Target, an SprT-like domain-containing protein from Actinomycetes: MKREEARVLARSLMDAAGLADWRFRFDHAKRRAGACTHSTRTISLSGPLTDLYDATTIRGVILHEIAHALVGPAHGHDAAWKRAARALGAPDSARLSSSLPAPDAPWVGTCPRCGAKRRLYRAPRRVSSCGMCSRAFDPALILTWEHRGKAASPGRVYERELAALRR

Starting design, an 82-residue minibinder: NDDEDEDEEMEETEEMIESAKRLLWLLKKQGGKFAKAYRDLKKVERRLEENVEAMMNGIPPKAPLMSKKKVEEDDDEIKKLL

Here is the predicted structure of the unmutated complex.
């Protein structure tokens, strides 16, 4: 979504929700899509992720942060937050879909079953499995890694762990 | 730079979650003699997931129930059971 369109949408939604005295800004976060900072009365969106996401997703992120602003800083994703999110027409889940696009990263792990990707800036130190197919660790779902688009081993310690887990 | 520090903290917390999940699998494989350790580690894993969720929403994370160093120490000790 174009950033200027996202700014206009955010201002409109915030005003409609009674947050006219709240600020909106973009930040540089690559993992966090939005934020609600109560101390500065600020709602923010990731510039990098806004560039990658569609308008429907960005609307959902904005409404999610508005729900946090409305219920106050003492609430996580509890019942009060979920009621506010539903009243706004926002997703009442704390998680975005893992199928959403992400900024490039040098290390990319891929699920052998569903193709879901995990992106790391540093080499993975430990073996991990696909969180999309199972919330629990599953040796059948162990990720395979590429470094800068080429198949790569994270290192000898990782390979020993991988071999032990497959026995 | 605050945004870079936040992204780095989130990546570290996600790595701790993956280590905890693997440890839970190893403890479960050992059977009921580690049932208390399994339950305690499950709480740690849940707190870590809550903290990633908080950071993804711009909310300050809570103090972890177990440090990164201790998670790594427990992982190394449990690997000796393989």
């Amino acid at each position: 979504m174009k950033r200027e369109e996202a700014r206009v949408l955010a201002r409109s939604l915030m005003d409609a929700a009674g947050l006219a005295d709240w600020r909106f800004r973009f930040d540089h976060a690559k993992r966090r899509a939005g934020a609600c900072t109560h101390s500065t009365r600020t709602i923010s969106l990731s510039g990098p992720l806004t560039d990658l996401y569609d308008a429907t997703t960005i609307r959902g992120v904005i409404l999610h942060e508005i729900a946090h602003a409305l219920v106050g800083p003492a609430h996580g994703h509890d019942a009060a937050w979920k009621r506010a999110a539903r009243a706004l027409g926002a997703p009442d889940s704390a998680r975005l879909s893992s199928s959403l696009p992400a900024p490039d990263a040098p290390w990319v792990g891929t699920c052998p079953r569903c193709g879901a990707k995990r992106r790391l800036y540093r080499a993975p130190r430990r073996v991990s499995s696909c969180g999309m197919c199972s919330r629990a660790f599953d040796p059948a779902l162990i990720l395979t890694w590429e470094h800068r688009g080429k198949a790569a081993s994270p290192g000898r310690v990782y390979e020993r762990e991988l071999a032990a887990l497959r026995r | 730079n605050d945004d870079e520090d936040e992204d780095e903290e989130m990546e570290e917390t996600e790595e701790m979650i993956e280590s905890a999940k693997r440890l839970l699998w190893l403890l479960k494989k050992q059977g009921g003699k580690f049932a208390k350790a399994y339950r305690d580690l499950k709480k740690v894993e849940r707190r870590l997931e809550e903290n990633v969720e908080a950071m993804m929403n711009g909310i300050p994370p809570k103090a972890p129930l177990m440090s990164k160093k201790k998670v790594e120490e427990d992982d190394d000790e449990i690997k000796k059971l393989l």

The target site is rich in loop arginines, including R31, R32, R95, R125 and R126. It also has a histidine cluster (H64, H68, H77) and a nonpolar patch (F137, P139, L165) near E161.

Each step mutates the baseline, the best binder so far. All structures and outcomes here are computed predictions, not measurements.

## Step 1: D75->Q/K79->W

In binder helix 3, D75 forms a salt bridge with target R126, and K79 with target E161. What is the predicted effect of D75->Q/K79->W on binding?

Negligible, so the baseline stays. Q75 hydrogen-bonds to target E161, while W79 lies against target E161, A164 and L165. These contacts may offset the lost salt bridges.

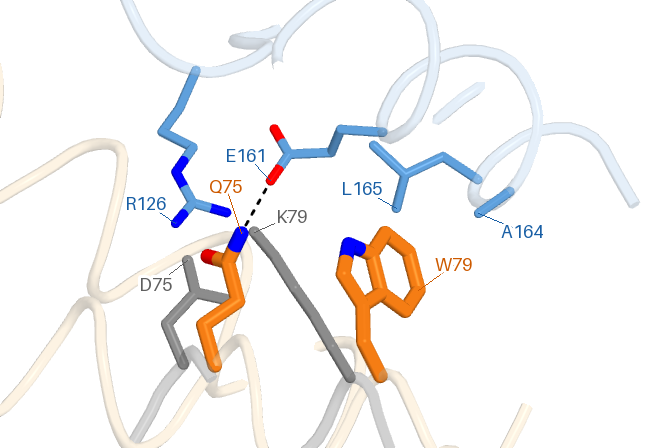
D75->Q/K79->W, with old side chains gray, new ones orange, and target R126, E161, A164 and L165 blue. These views use one predicted model apiece and draw its polar contacts as dashes; some don't hold up in repeat predictions, and the text doesn't count them.

## Step 2: D3->I/E6->K

In helix 1, D3 and E6 pair with target R32, and D3 hydrogen-bonds to the target's H28 backbone. What happens to binding with D3->I/E6->K?

It is predicted to fall, and the mutations are dropped. I3 rests on target D27 and A29, while K6 only grazes target R32, which probably favors acidic partners.

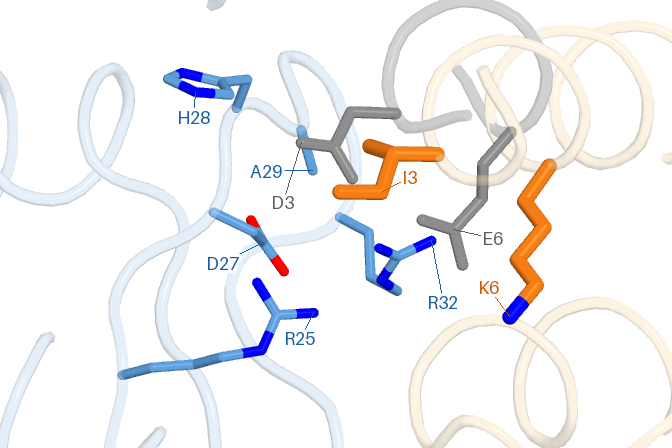
D3->I/E6->K beside target D27, H28, A29 and R32.

## Step 3: E53->D/N57->D/I59->L/D75->N

In helix 2, E53 touches target A94 and N57 hydrogen-bonds to target H64 and H77. Loop residue I59 meets target H68, and D75 pairs with target R126. True or false: E53->D/N57->D/I59->L/D75->N hardly changes binding?

False; predicted binding improves, making this the baseline. D53 gains a salt bridge to target R95, and D57 adds hydrogen bonds to target H68 and the C36 backbone. L59 makes only light contact, and N75 rests on target R126. The new aspartates plausibly help, though no mutation is tested alone.

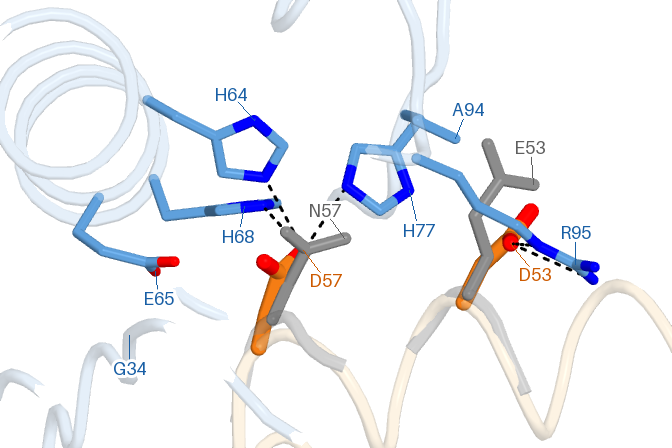
E53->D/N57->D among target H64, H68, H77, A94 and R95.

## Step 4: E11->K/M56->I

E11, in helix 1, pairs with target R31 and hydrogen-bonds to the target backbone at Y121 and R122. M56, in helix 2, touches target R31 and R32. Which word describes predicted binding after E11->K/M56->I?

Weaker, so neither is kept. K11 loses those bonds and puts a positive charge beside target R31, a likely source of repulsion. I56 shifts to target R95.

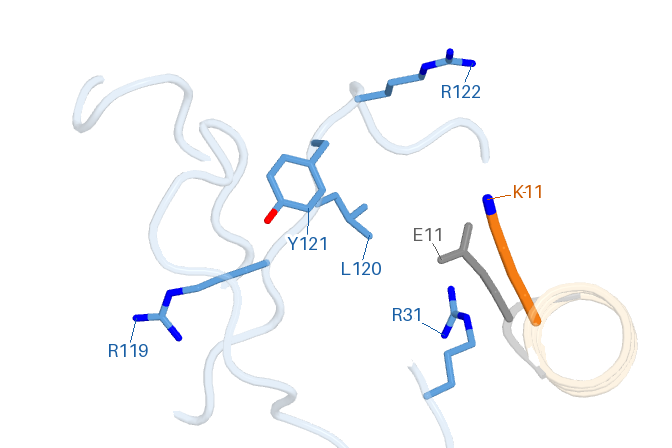
E11->K near target R31, L120, Y121 and R122.

## Step 5: R22->K/W25->Y

In helix 1, R22 pairs with target E161 and touches R126 nearby, while W25 covers the target's nonpolar patch. How does binding respond to R22->K/W25->Y?

It is expected to drop, and the baseline stands. K22 keeps most of arginine's contacts, apart from target R126, but Y25 misses target L165. The smaller ring may be responsible, although binder E12 and E15 also lose salt bridges.

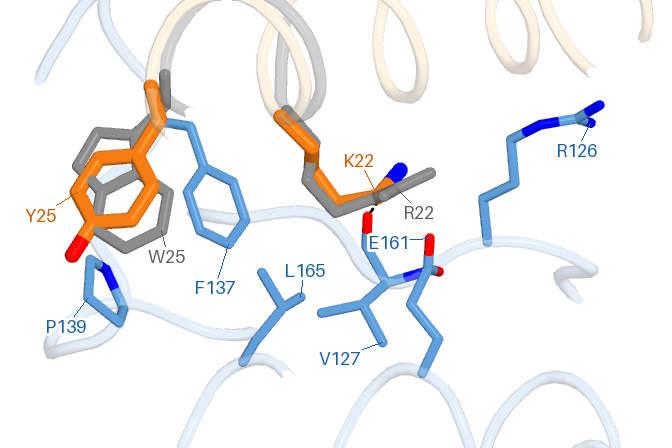
R22->K/W25->Y against target R126, F137, P139, E161 and L165.

## Step 6: E6->D/E15->Y

In helix 1, E6 pairs with target R32 and E15 with target R118. Is it true that E6->D/E15->Y makes little difference?

No; modelled binding deteriorates, and both are discarded. D6 keeps its salt bridge but loses packing. Y15 turns to target R125 and R126, leaving target R118 to binder E18. Removing an acid among so many arginines may be costly.

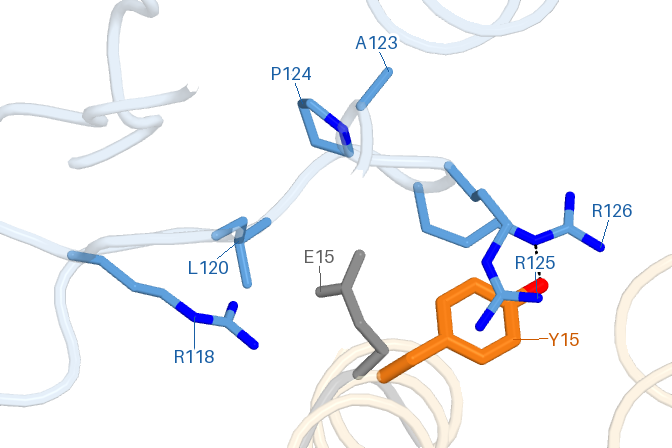
E15->Y near target R118, R125 and R126.

## Step 7: M10->I/D76->E

M10, in helix 1, leans on target R31, and D76, in helix 3, pairs with target R126. What change is predicted for M10->I/D76->E?

Minimal, so the baseline remains. I10 still meets target R31, while E76 finds no lasting partner. That salt bridge seems dispensable, perhaps because binder E72 also pairs with target R126.

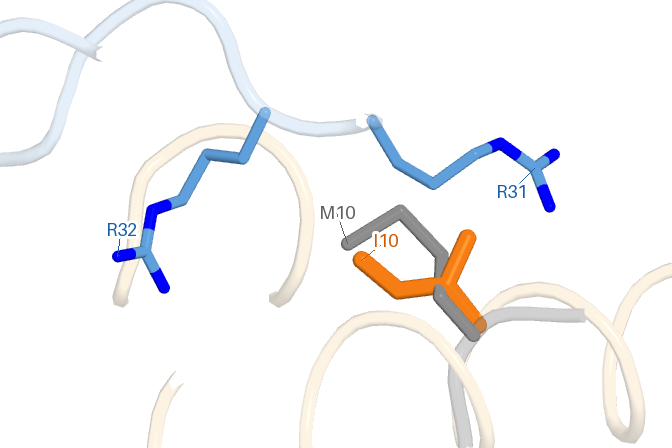
M10->I beside target R31 and R32.

## Step 8: K29->Q/K79->M

K29, in helix 1, has no stable target contact. K79 pairs with target E161 but sits near the target's positive R126. Where does binding go with K29->Q/K79->M?

Up, by prediction, and this becomes the baseline. Q29 remains unengaged, and M79 lies against target E161. Shedding positive charge near an arginine-rich surface may outweigh the lost salt bridge, and either mutation could contribute.

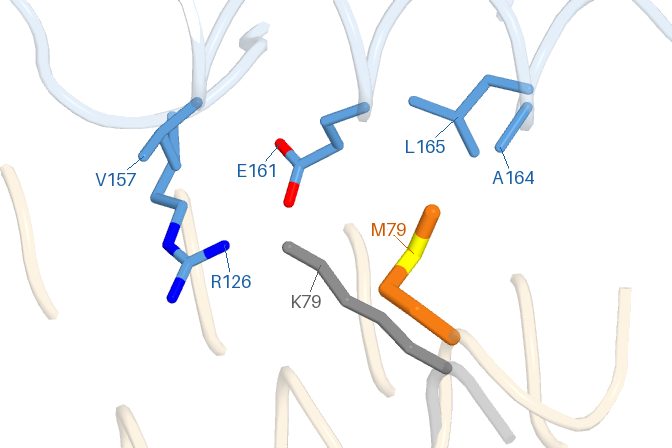
K79->M with target R126, E161, A164 and L165.

## Step 9: M56->E/G58->I

M56 now brushes target R31, R32 and G34, and loop residue G58 skims target R32 and A35. True or false: M56->E/G58->I leaves binding much as it is?

False; computed binding worsens, so neither stays. E56 forms no salt bridge, while I58 presses on target R32 and A35. Replacing a flexible glycine may strain the loop, and binder R22 and N75 lose hydrogen bonds farther away.

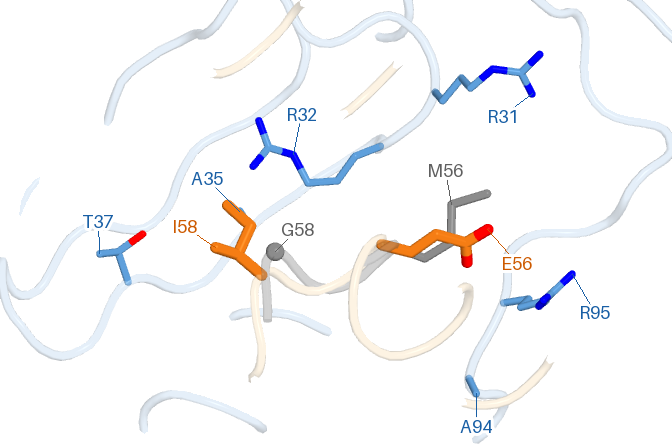
M56->E/G58->I near target R31, R32, A35 and R95.

## Step 10: R22->M/E49->Q

R22 pairs with target E161 and hydrogen-bonds to the target's V127 backbone. E49, in helix 2, pairs with target R95. What word sums up predicted binding with R22->M/E49->Q?

Similar, and the baseline holds. M22 settles against target V127, F137 and L165, and Q49 hydrogen-bonds to target R95. Nonpolar packing and a neutral hydrogen bond may substitute for the charge pairs.

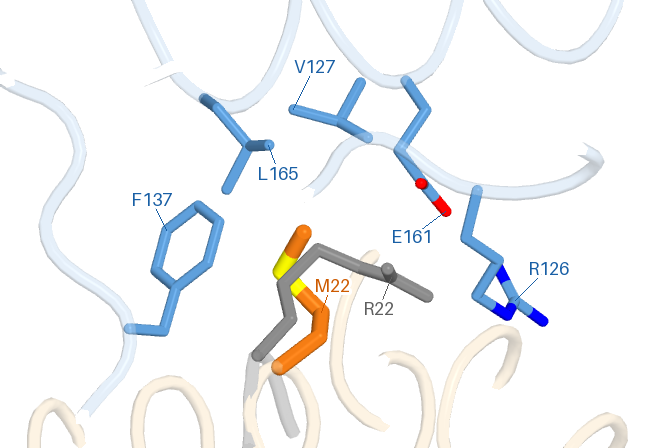
R22->M among target V127, F137, E161 and L165.

## Step 11: W25->K/D53->Y

W25 spans the target's nonpolar patch, and D53 pairs with target R95. What becomes of binding with W25->K/D53->Y?

It is predicted to fall sharply, and both are rejected. K25 touches only target F137. Y53 lies on target A94 and R95, but that arginine loses its salt bridges to binder positions 49 and 53. Disrupting nonpolar packing and charge pairing together probably explains the large drop.

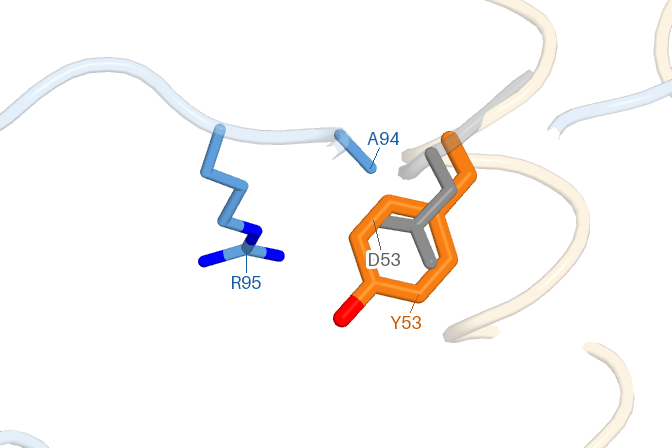
D53->Y beside target A94 and R95.

## Step 12: K21->L/M55->I

K21, in helix 1, hydrogen-bonds to the target's R135 backbone, and M55, in helix 2, grazes target R32. Is binding nearly unchanged by K21->L/M55->I?

No; predicted binding weakens, so the baseline stays. Both new side chains make only glancing contact. Leucine cannot supply lysine's side-chain hydrogen bond, which may matter, as may binder E15 losing target R118 and L120.

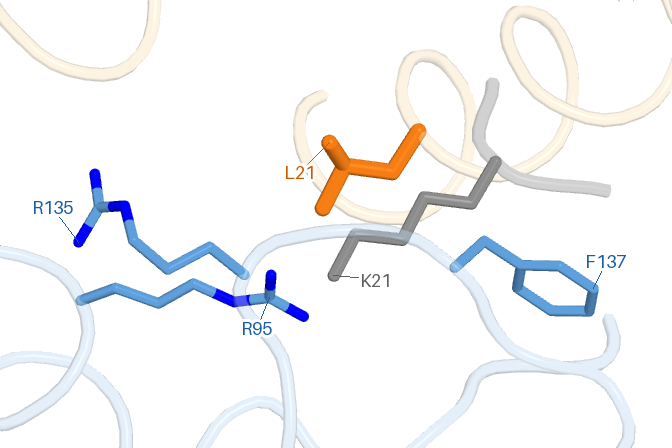
K21->L near target R95, R135 and F137.

## Step 13: E15->D/W25->Y/E72->R/N75->L

E15 pairs with target R118, and W25 covers the nonpolar patch. In helix 3, E72 pairs with target R125 and R126, and N75 hydrogen-bonds to target E161. What is the expected consequence of E15->D/W25->Y/E72->R/N75->L for binding?

Decline, and none is retained. Y25 reaches the whole patch this time, but the shorter D15 loses its salt bridge, and R72 and L75 make no persistent contact. The lost polar interactions are a plausible cause.

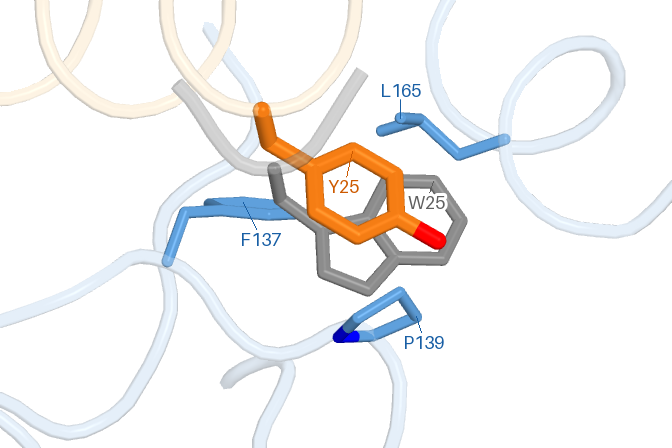
W25->Y against target F137, P139 and L165.

## Step 14: R22->K/A54->R

R22 touches target R126, V127, F137 and E161, while A54, in helix 2, has no regular target partner. What does R22->K/A54->R do to binding?

It is predicted to rise, giving a new baseline. K22 keeps target F137 and the E161 salt bridge while leaving target R126, possibly easing repulsion. R54 makes no lasting contact. Since K22 also appears in step 5's decline, the partner mutations may matter, and the contacts do not settle the credit.

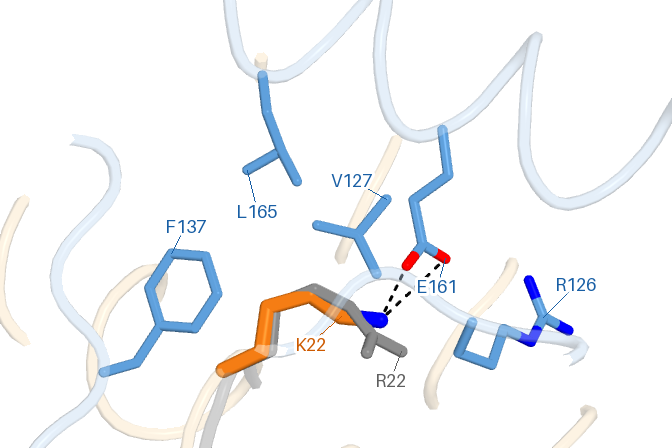
R22->K with target R126, V127, F137 and E161.

## Step 15: D3->S/D57->V

D3 pairs with target R32, and D57 hydrogen-bonds to the target's histidine cluster. True or false: D3->S/D57->V has little effect on binding?

False; modelled binding deteriorates, and both are dropped. S3 hydrogen-bonds to the target backbone at H28 and A29 but lacks the salt bridge. V57 merely rests on target H64. Losing either carboxylate could account for the decline.

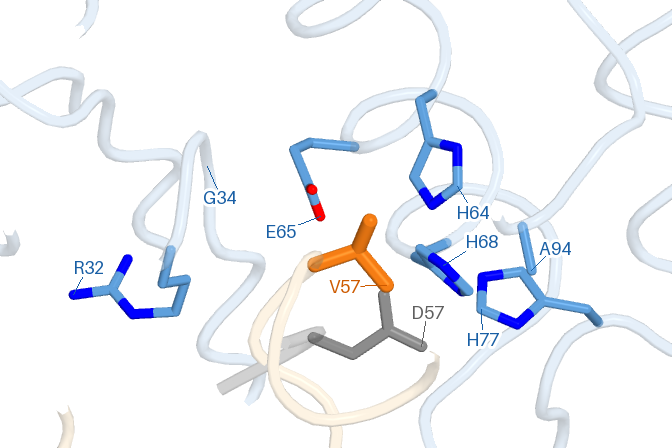
D57->V among target H64, E65, H68 and H77.

## What does this target want from a binder?

The best design carries E53->D/N57->D/I59->L/D75->N, K29->Q/K79->M and R22->K/A54->R. It is predicted to bind far better than the start, with a confidently modelled interface.

Its sequence: NDDEDEDEEMEETEEMIESAKKLLWLLKQQGGKFAKAYRDLKKVERRLEENVDRMMDGLPPKAPLMSKKKVEEDNDEIMKLL

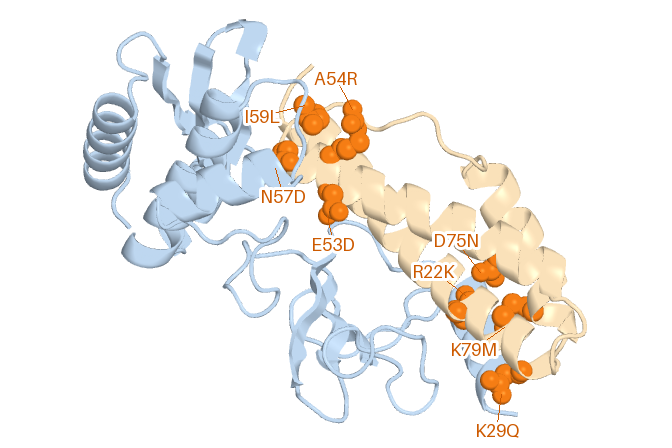
The final complex, with the target pale blue, the binder pale orange and side chains that differ from the start as orange spheres.

The predictions favor an acidic binder face: D3 and E6 for target R32, E11 and E14 for target R31, E15 for target R118, E49 and D53 for target R95, and E72 for target R125 and R126. They also favor a hydrogen-bonding aspartate at binder position 57 for the histidines, tryptophan at 25 for the nonpolar patch, and lysine at 21 for the target's R135 backbone.

Binder positions 10, 22, 49, 75, 76 and 79 appear more tolerant, with the best design placing K22, N75 and M79 around target E161. The predictions argue against positive charges at binder positions 6, 11 and 72, replacing E15 or W25, and bulk at 53 or 58. Because the mutations come in groups, each single-position preference remains an inference.